An arginine stands out on the target, a KfrA N-terminal DNA-binding domain-containing protein from bacteria. Its positive charge sits at the edge of a helical surface rich in leucine, valine and alanine, so a binder lying there meets both charged and oily neighbours.

Target sequence: MGRNAAHRKAKRLPVSNRKEKLHALMRGMIERSFPGKHGLAAAEVESWISGKEVQLEQADKGAFSRKFHGSRDWSFLDVLAMQSLAGSTRITDAFEDEVEASPADTLSTLQHASHLLKESGEAVNALMSLESGDGDISETRAELIEAREAVEMALASLNAKAPSPAPVAPMQRRAG

Starting minibinder: MSSRRSRREERRRERRELREMIEEYIKDLKEFDKMMKKNGLDDKSISSLIRILIIALKKMIPHF

A model of the two together, with the target as the first chain:
């Protein structure tokens, strides 16, 4: 019971955890739709938002890159644009669960690890099938995207559970 | 024009993309293993499975 009480106190997740979740989902969607072509993704997103054709040279690739790497937040319109370009509602679906009054933590850290290992096994199986000539490249790619999303979600879970450095005085003066 | 040629070219592009995805996934698995240890969740079984997965993934890269 005391551990449950401490867990419930930590139930207020850091804001960065939800930001990390959004960034993980946006990265996955961008990589799936524009692999290796983030400049083109920037132009397509800007075009969708503005309603005007934005060419690759005109796109603000720096701002897009900062959002992609997590140093800037995605706007709501960025999310809508990417979902429209990808034909998917995966991002808004993932956040719908956060609106529901259900147990806030959907998976424990060990459940995240178990899920990650399961998805990894499926990805390896798909790769082995592809190598032997029995596989499907599109299915293998989809399994890899799912596996990577699973590991990013597992990492986000660990960041949410990591204790604040407050128990160790700020600006620790250990040698180093 | 040929649907056979178009499918073959698409497969080559997808295979190259898969190789890149595998490499990024390996980096994420290593990061997860590190973070598990930092959080006191140093489970030998999970760590061993992650390392076996990384070995398997690395062996797949040359085939793509």
């Amino acid at each position: 019971m005391g551990r449950n009480a401490a867990h419930r106190k930590a139930k207020r997740l850091p804001v960065s955890n939800r930001k990390e979740k959004l960034h993980a989902l946006m990265r996955g969607m961008i990589e799936r739709s524009f692999p290796g072509k983030h400049g083109l993704a920037a132009a397509e997103v800007e075009s969708w938002i503005s309603g005007k054709e934005v060419q690759l040279e005109q796109a603000d690739k720096g701002a897009f890159s900062r959002k992609f790497h997590g140093s800037r937040d995605w706007s709501f319109l960025d999310v809508l644009a990417m979902q429209s370009l990808a034909g998917s509602t995966r991002i808004t679906d993932a956040f719908e669960d956060e609106v529901e009054a259900s147990p806030a933590d959907t998976l424990s850290t060990l459940q995240h690890a178990s899920h990650l290992l399961k998805e990894s096994g499926e990805a390896v199986n798909a790769l082995m099938s592809l190598e032997s000539g029995d596989g499907d490249i599109s299915e293998t790619r989809a399994e890899l995207i799912e596996a990577r999303e699973a590991v990013e979600m597992a990492l986000a879970s660990l960041n949410a559970k990591a204790p604040s450095p407050a128990p160790v005085a700020p600006m620790q003066r250990r040698a180093g | 024009m040929s649907s056979r040629r178009s499918r073959r070219e698409e497969r080559r592009r997808e295979r190259r993309e898969l190789r890149e995805m595998i490499e990024e996934y390996i980096k994420d698995l290593k990061e997860f293993d590190k973070m598990m240890k930092k959080n006191g969740l140093d489970d030998k079984s999970i760590s061993s499975l992650i390392r076996i997965l990384i070995i398997a993934l690395k062996k797949m890269i040359p085939h793509f």

All structures and binding outcomes described here came from computation, not measurement.

That arginine, the target's Arg141, formed a salt bridge with Glu17 on the binder's first helix. Further along, the binder's Met21 lay against the target's Leu144, and its Phe32 sat among Ala113, Leu116, Ala154, Leu155 and Leu158. The second helix ran past the target's Leu117, Val124 and Leu127. Below, residues numbered up to 64 are the binder's unless stated otherwise, and higher numbers are the target's. Each mutant was made from, and compared with, the best design so far, called the baseline.

The first mutant combined Met21→Gln, Leu49→Trp and His63→Tyr, and was expected to hurt binding badly. Originally Met21 touched Arg141 and Leu144, Leu49 met Leu117, and His63 hydrogen-bonded to Glu131. The mutant could not be placed reliably, so its contacts were unknown. A polar amide or a bulky ring may have fitted poorly.

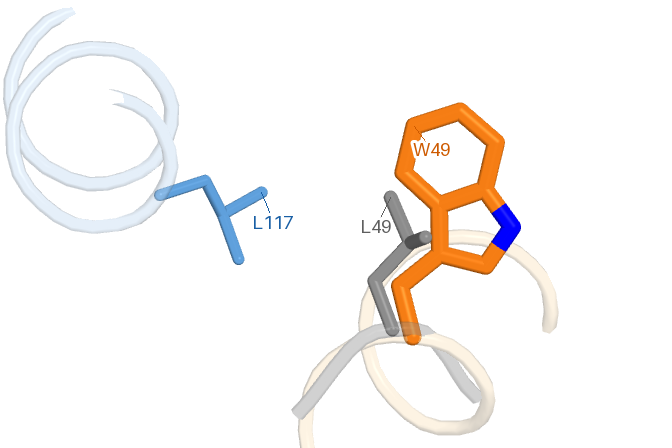
Leu49→Trp beside the target's Leu117, with the mutant laid onto the earlier pose; old side chains are gray, new ones orange and target residues blue. Here and below, any dashes link polar atoms that lie close in one sampled model; the text goes by what most predictions agree on, which may be fewer bonds.

Arg15→Asn, Met21→Lys and Glu31→Asp together were also expected to do great harm. Arg15 had no lasting target contact, while Glu31 had rested on Leu155. No trustworthy arrangement emerged, but lysine at position 21 would bring a positive charge close to Arg141, a plausible source of trouble.

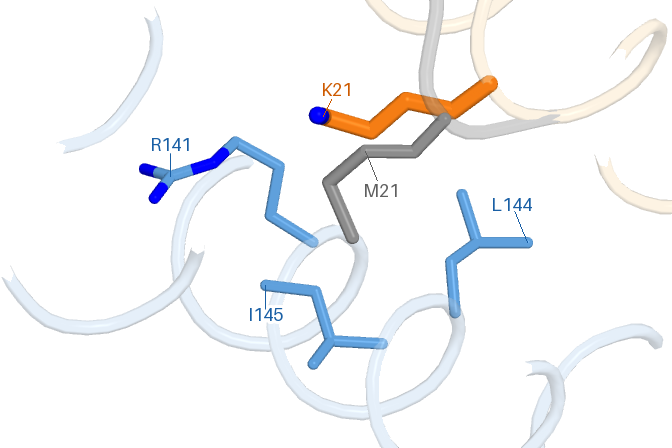
Met21→Lys with the target's Arg141, Leu144 and Ile145.

With Glu24→Val, Asp28→Leu and His63→Leu, the mutant was expected to bind far better, and it became the baseline. Both acids had formed salt bridges with Arg148, but Asp28 also sat near the like-charged Glu152. Now Val24 leaned on Arg148, and Leu28 covered Arg148, Val151 and Glu152. Leu63 stayed against Glu131 without the hydrogen bond. Long charged side chains have nonpolar stems, and covering these while removing a repulsion probably outweighed the lost polar bonds.

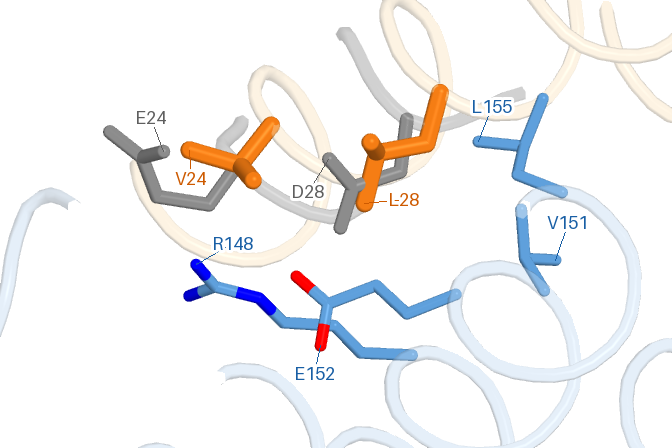
Asp28→Leu and Glu24→Val with the target's Arg148, Val151, Glu152 and Leu155.

Pairing Met21→Gln with Leu63→Ala was expected to hurt severely. Met21 had been nestled against Arg141, Leu144 and Ile145, and Leu63 against Glu131; the mutant's position was uncertain. Glutamine is close to methionine in size, but its amide needs hydrogen-bond partners that leucine and isoleucine side chains cannot offer.

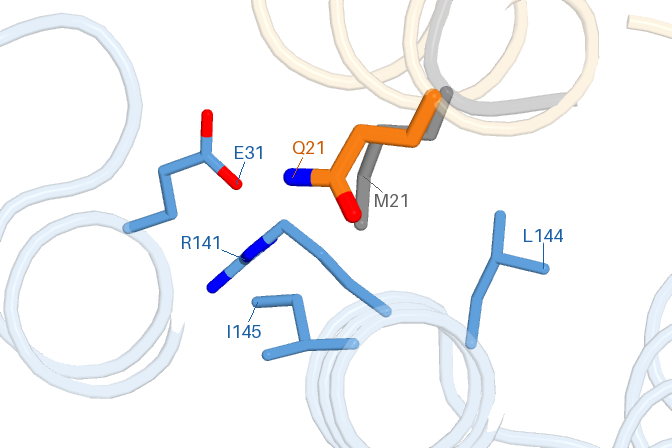
Met21→Gln with the target's Arg141, Leu144 and Ile145.

Heavy damage was expected from Glu17→Gln, Asn39→Tyr and Leu57→Tyr. The old residues had contacted Arg141, Leu158 and Val124, respectively, and no dependable model showed what replaced those contacts. Either losing Glu17's charge or crowding the interface with rings could have been responsible.

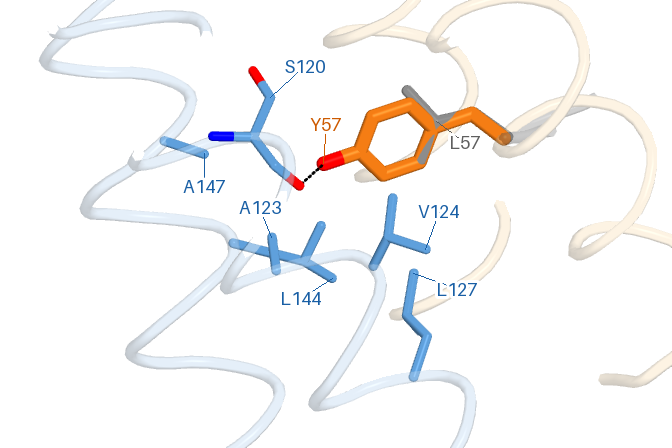
Leu57→Tyr with the target's Ser120, Val124, Leu127 and Leu144.

A mutant carrying Glu17→His, Leu28→Arg and Leu63→Ile was expected to hurt binding. His17 kept a hydrogen bond to Arg141 but no salt bridge. Arg28 paired with Glu152 and touched Val151 and Leu155, leaving Arg148, while Ile63 still met Glu131. The new charge pair apparently did not make up for what was lost.

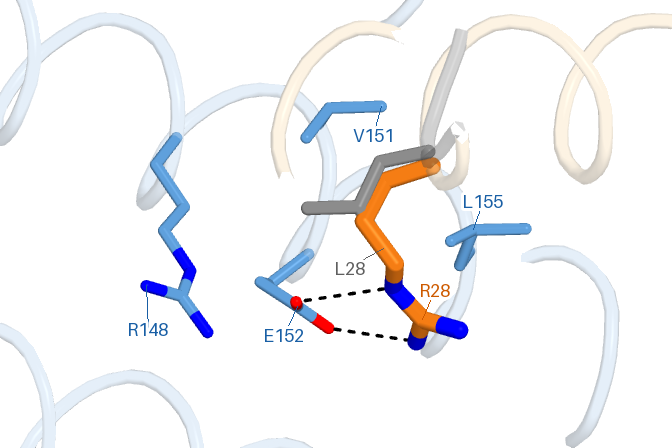
Leu28→Arg with the target's Arg148, Val151, Glu152 and Leu155.

Glu14→Asp, on its own, was expected to help and was carried forward. Glutamate had only touched Ile137. Aspartate, one carbon shorter, kept that contact and added a salt bridge to Arg141, probably because its charge was better placed.

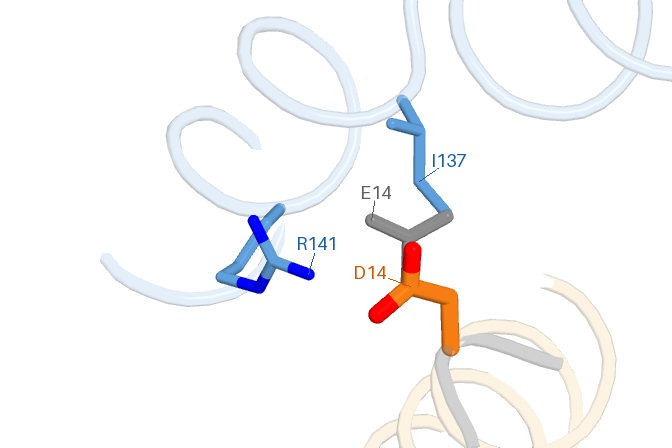
Glu14→Asp with the target's Ile137 and Arg141, the old binder laid onto the new pose.

Leu49→Lys with Leu53→Thr was likewise expected to help, and both swaps joined the baseline. Lysine lay against Leu117 as leucine had, which its long stem allows. Leu53 had pressed on Ser120, whereas threonine only grazed Ser120 and Val124. These contacts did not explain the gain.

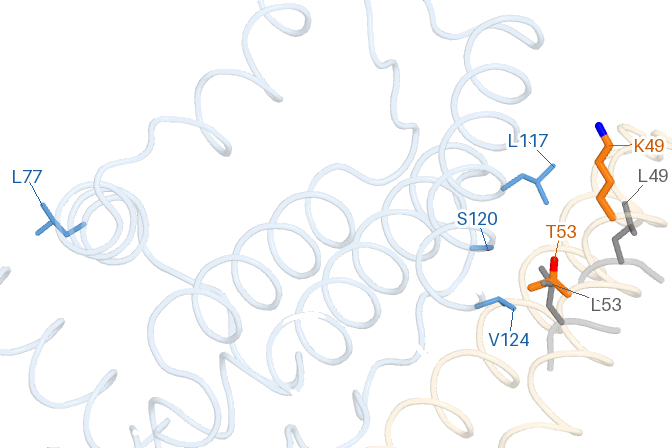
Leu53→Thr and Leu49→Lys with the target's Leu117, Ser120 and Val124.

Little change was expected from Leu63→Ala and Phe64→Tyr, so the baseline stood. Alanine still reached Glu131. Tyrosine kept the ring's contacts with Leu127 and Leu130 and added a hydrogen bond to the backbone of Leu127. This tolerance of Ala63 pointed to Met21→Gln as the likelier culprit in their earlier pairing.

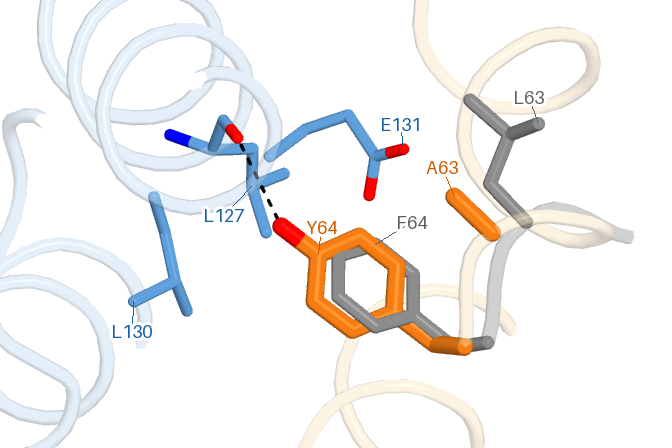
Phe64→Tyr and Leu63→Ala with the target's Leu127, Leu130 and Glu131.

Leu18→Arg plus Phe32→Val was expected to hurt greatly. Leu18 had touched Ile137, and Phe32 had filled the space between Leu116, Leu155, Leu158 and the neighbouring alanines. The mutant found no convincing position. Valine probably left that space underfilled, and arginine may have been repelled by Arg141.

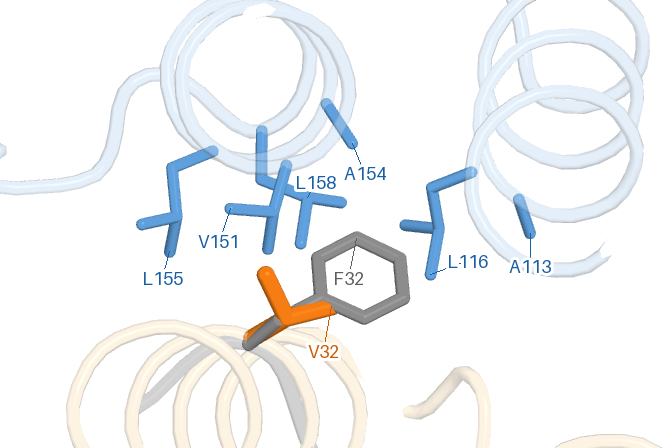
Phe32→Val, laid onto the earlier pose, with the target's Ala113, Leu116, Ala154, Leu155 and Leu158.

The swaps Arg15→Asn and Tyr25→Leu were expected to help, giving a new baseline. Position 15 made no stable target contact either way. Tyr25 had hydrogen-bonded to Ser120 and touched Ala147, Arg148 and Val151; leucine kept only Ala147, while Leu29 gained Val151. The smaller side chain may have let the helix settle better, though neither swap was tested alone.

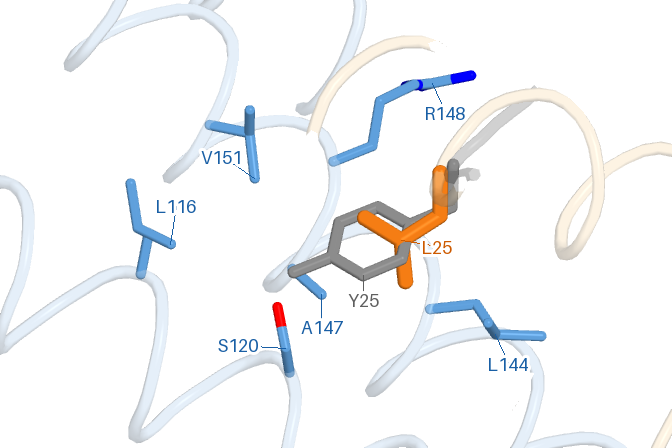
Tyr25→Leu with the target's Ser120, Ala147, Arg148 and Val151.

Met21→Trp and Leu25→Lys were expected to hurt by a wide margin. Tryptophan kept Leu144 and Ile145 but traded Arg141 for Arg148. Lysine added Val151 and a hydrogen bond to Ser120 to the Ala147 contact. An oversized ring, or a charge in largely nonpolar surroundings, may have cost more than that bond returned.

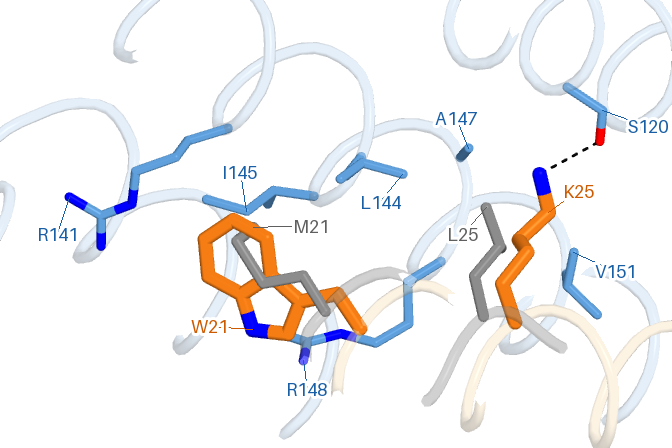
Met21→Trp and Leu25→Lys with the target's Ser120, Arg141, Leu144, Ile145, Ala147 and Arg148.

Met36→Leu with Phe64→Leu was expected to make no real difference and was not kept. Leu36 held Leu158 but lost Thr109. Where Phe64 had reached Leu127, Leu130 and Glu131, leucine merely brushed Leu127. New contacts from Ile22 to Leu144 and Met60 to Glu131 may have compensated.

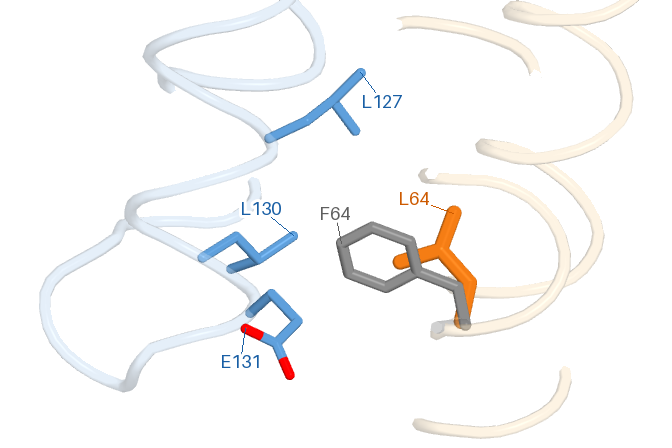
Phe64→Leu with the target's Leu127, Leu130 and Glu131.

Next came Leu25→Ile, Leu29→Ile and Leu57→Val, which were expected to hurt. Position 25 shifted from Ala147 to Leu144 and Arg148, position 29 stayed on Val151, and position 57 nearly lost Val124. All the new side chains branch next to the backbone, a shape that suits helices less well and may have loosened the fit.

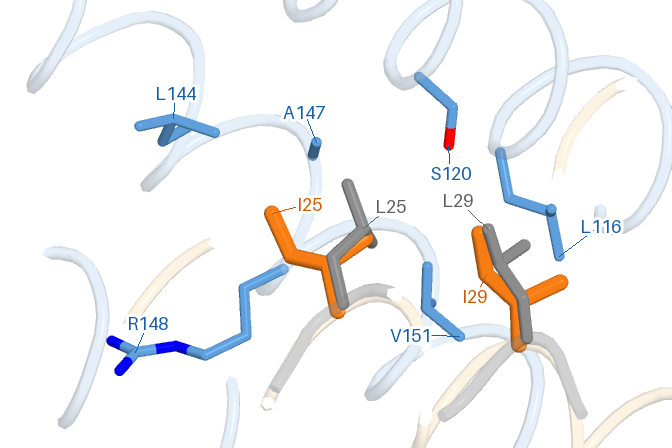
Leu25→Ile and Leu29→Ile with the target's Leu144, Ala147, Arg148 and Val151.

Binding was also expected to suffer with Glu17→Arg, Leu18→Ile and Leu29→Phe. Arg17 faced Arg141 with a like charge where there had been a salt bridge, and reached the target's Glu31 and Pro35. Ile18 added Leu144 to its Ile137 contact, and Phe29 spread from Val151 to Leu116 and Ser120. The charge reversal seemed the likeliest cause.

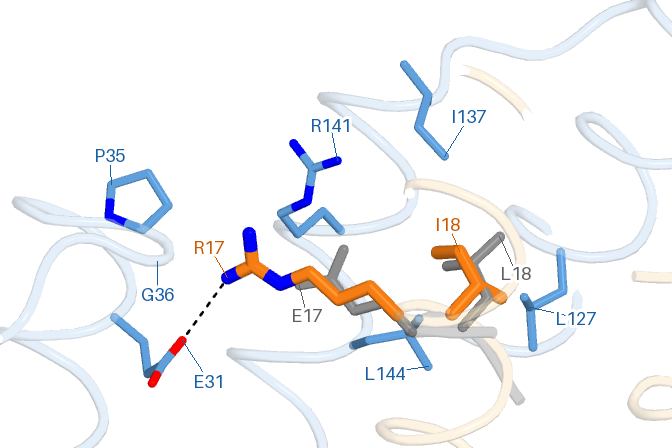
Leu18→Ile and Glu17→Arg with the target's Glu31, Pro35, Ile137, Arg141 and Leu144.

Asp14→Glu, Lys49→Arg and Phe64→Leu were expected neither to help nor to hurt, and the baseline remained. Glu14 kept Ile137 but lost the salt bridge, Arg49 stayed on Leu117, and Leu64 only skimmed Leu127. Gains elsewhere, including Thr53 against Ser120, may have offset the losses, so aspartate's advantage did not look decisive.

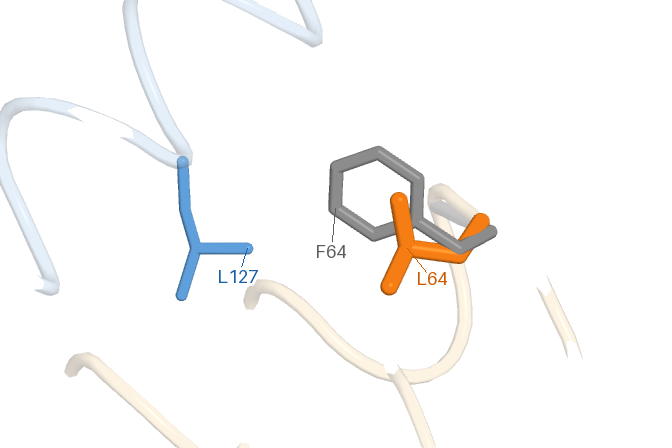
Phe64→Leu with the target's Leu127, the old binder laid onto the new pose.

Combining Phe32→Tyr with Phe64→Leu was expected to leave binding about the same, and neither was adopted. Tyrosine lost Ala113 but kept Leu116, Ala154, Leu155 and Leu158, while Leu64 again gave up most of its contact. Keeping a ring at position 32 probably preserved the fit.

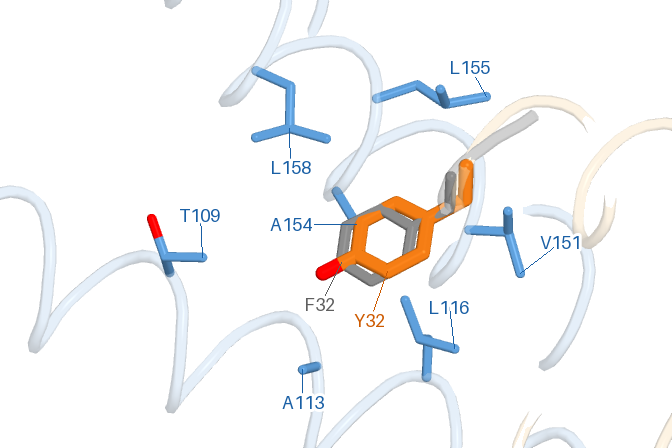
Phe32→Tyr with the target's Ala113, Leu116, Ala154, Leu155 and Leu158.

The best design overall carried Glu14→Asp, Arg15→Asn, Glu24→Val, Tyr25→Leu, Asp28→Leu, Leu49→Lys, Leu53→Thr and His63→Leu. It had a confidently modelled interface and was expected to bind far better than the start.

Final design: MSSRRSRREERRRDNRELREMIEVLIKLLKEFDKMMKKNGLDDKSISSKIRITIIALKKMIPLF

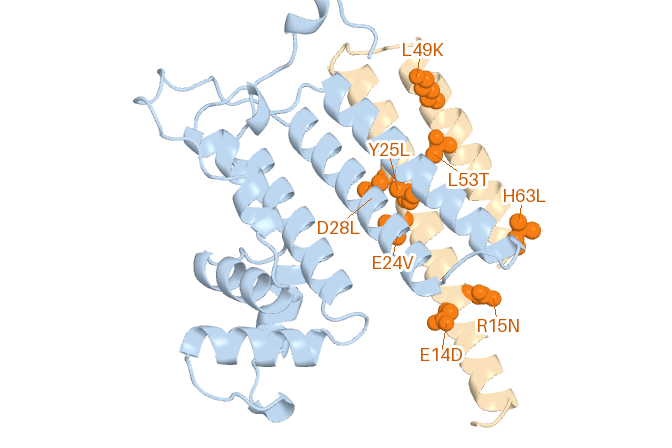
The whole final complex, with the target pale blue, the binder pale orange and side chains that differ from the start as orange spheres.

The predictions favored a largely nonpolar first helix with acids at positions 14 and 17, facing Arg141. They favored methionine at 21 against Leu144 and Ile145, valine at 24 and leucine at 28 over Arg148, leucine at 25 and 29 by Ala147 and Val151, and an aromatic ring at 32 among the target's leucines. On the second helix, leucine at 57 and methionine at 60 covered Val124, Leu127 and Met128. Lysine at 49 and threonine at 53 did well together, and positions 63 and 64 were forgiving.

Most swaps came in groups, so individual blame remained an inference. With that caution, the predictions argued against positive charge near Arg141, polar or oversized residues at 21, a charge at 25 or 28, a small side chain at 32, and replacing the interface leucines at 25, 29 and 57 with isoleucine or valine.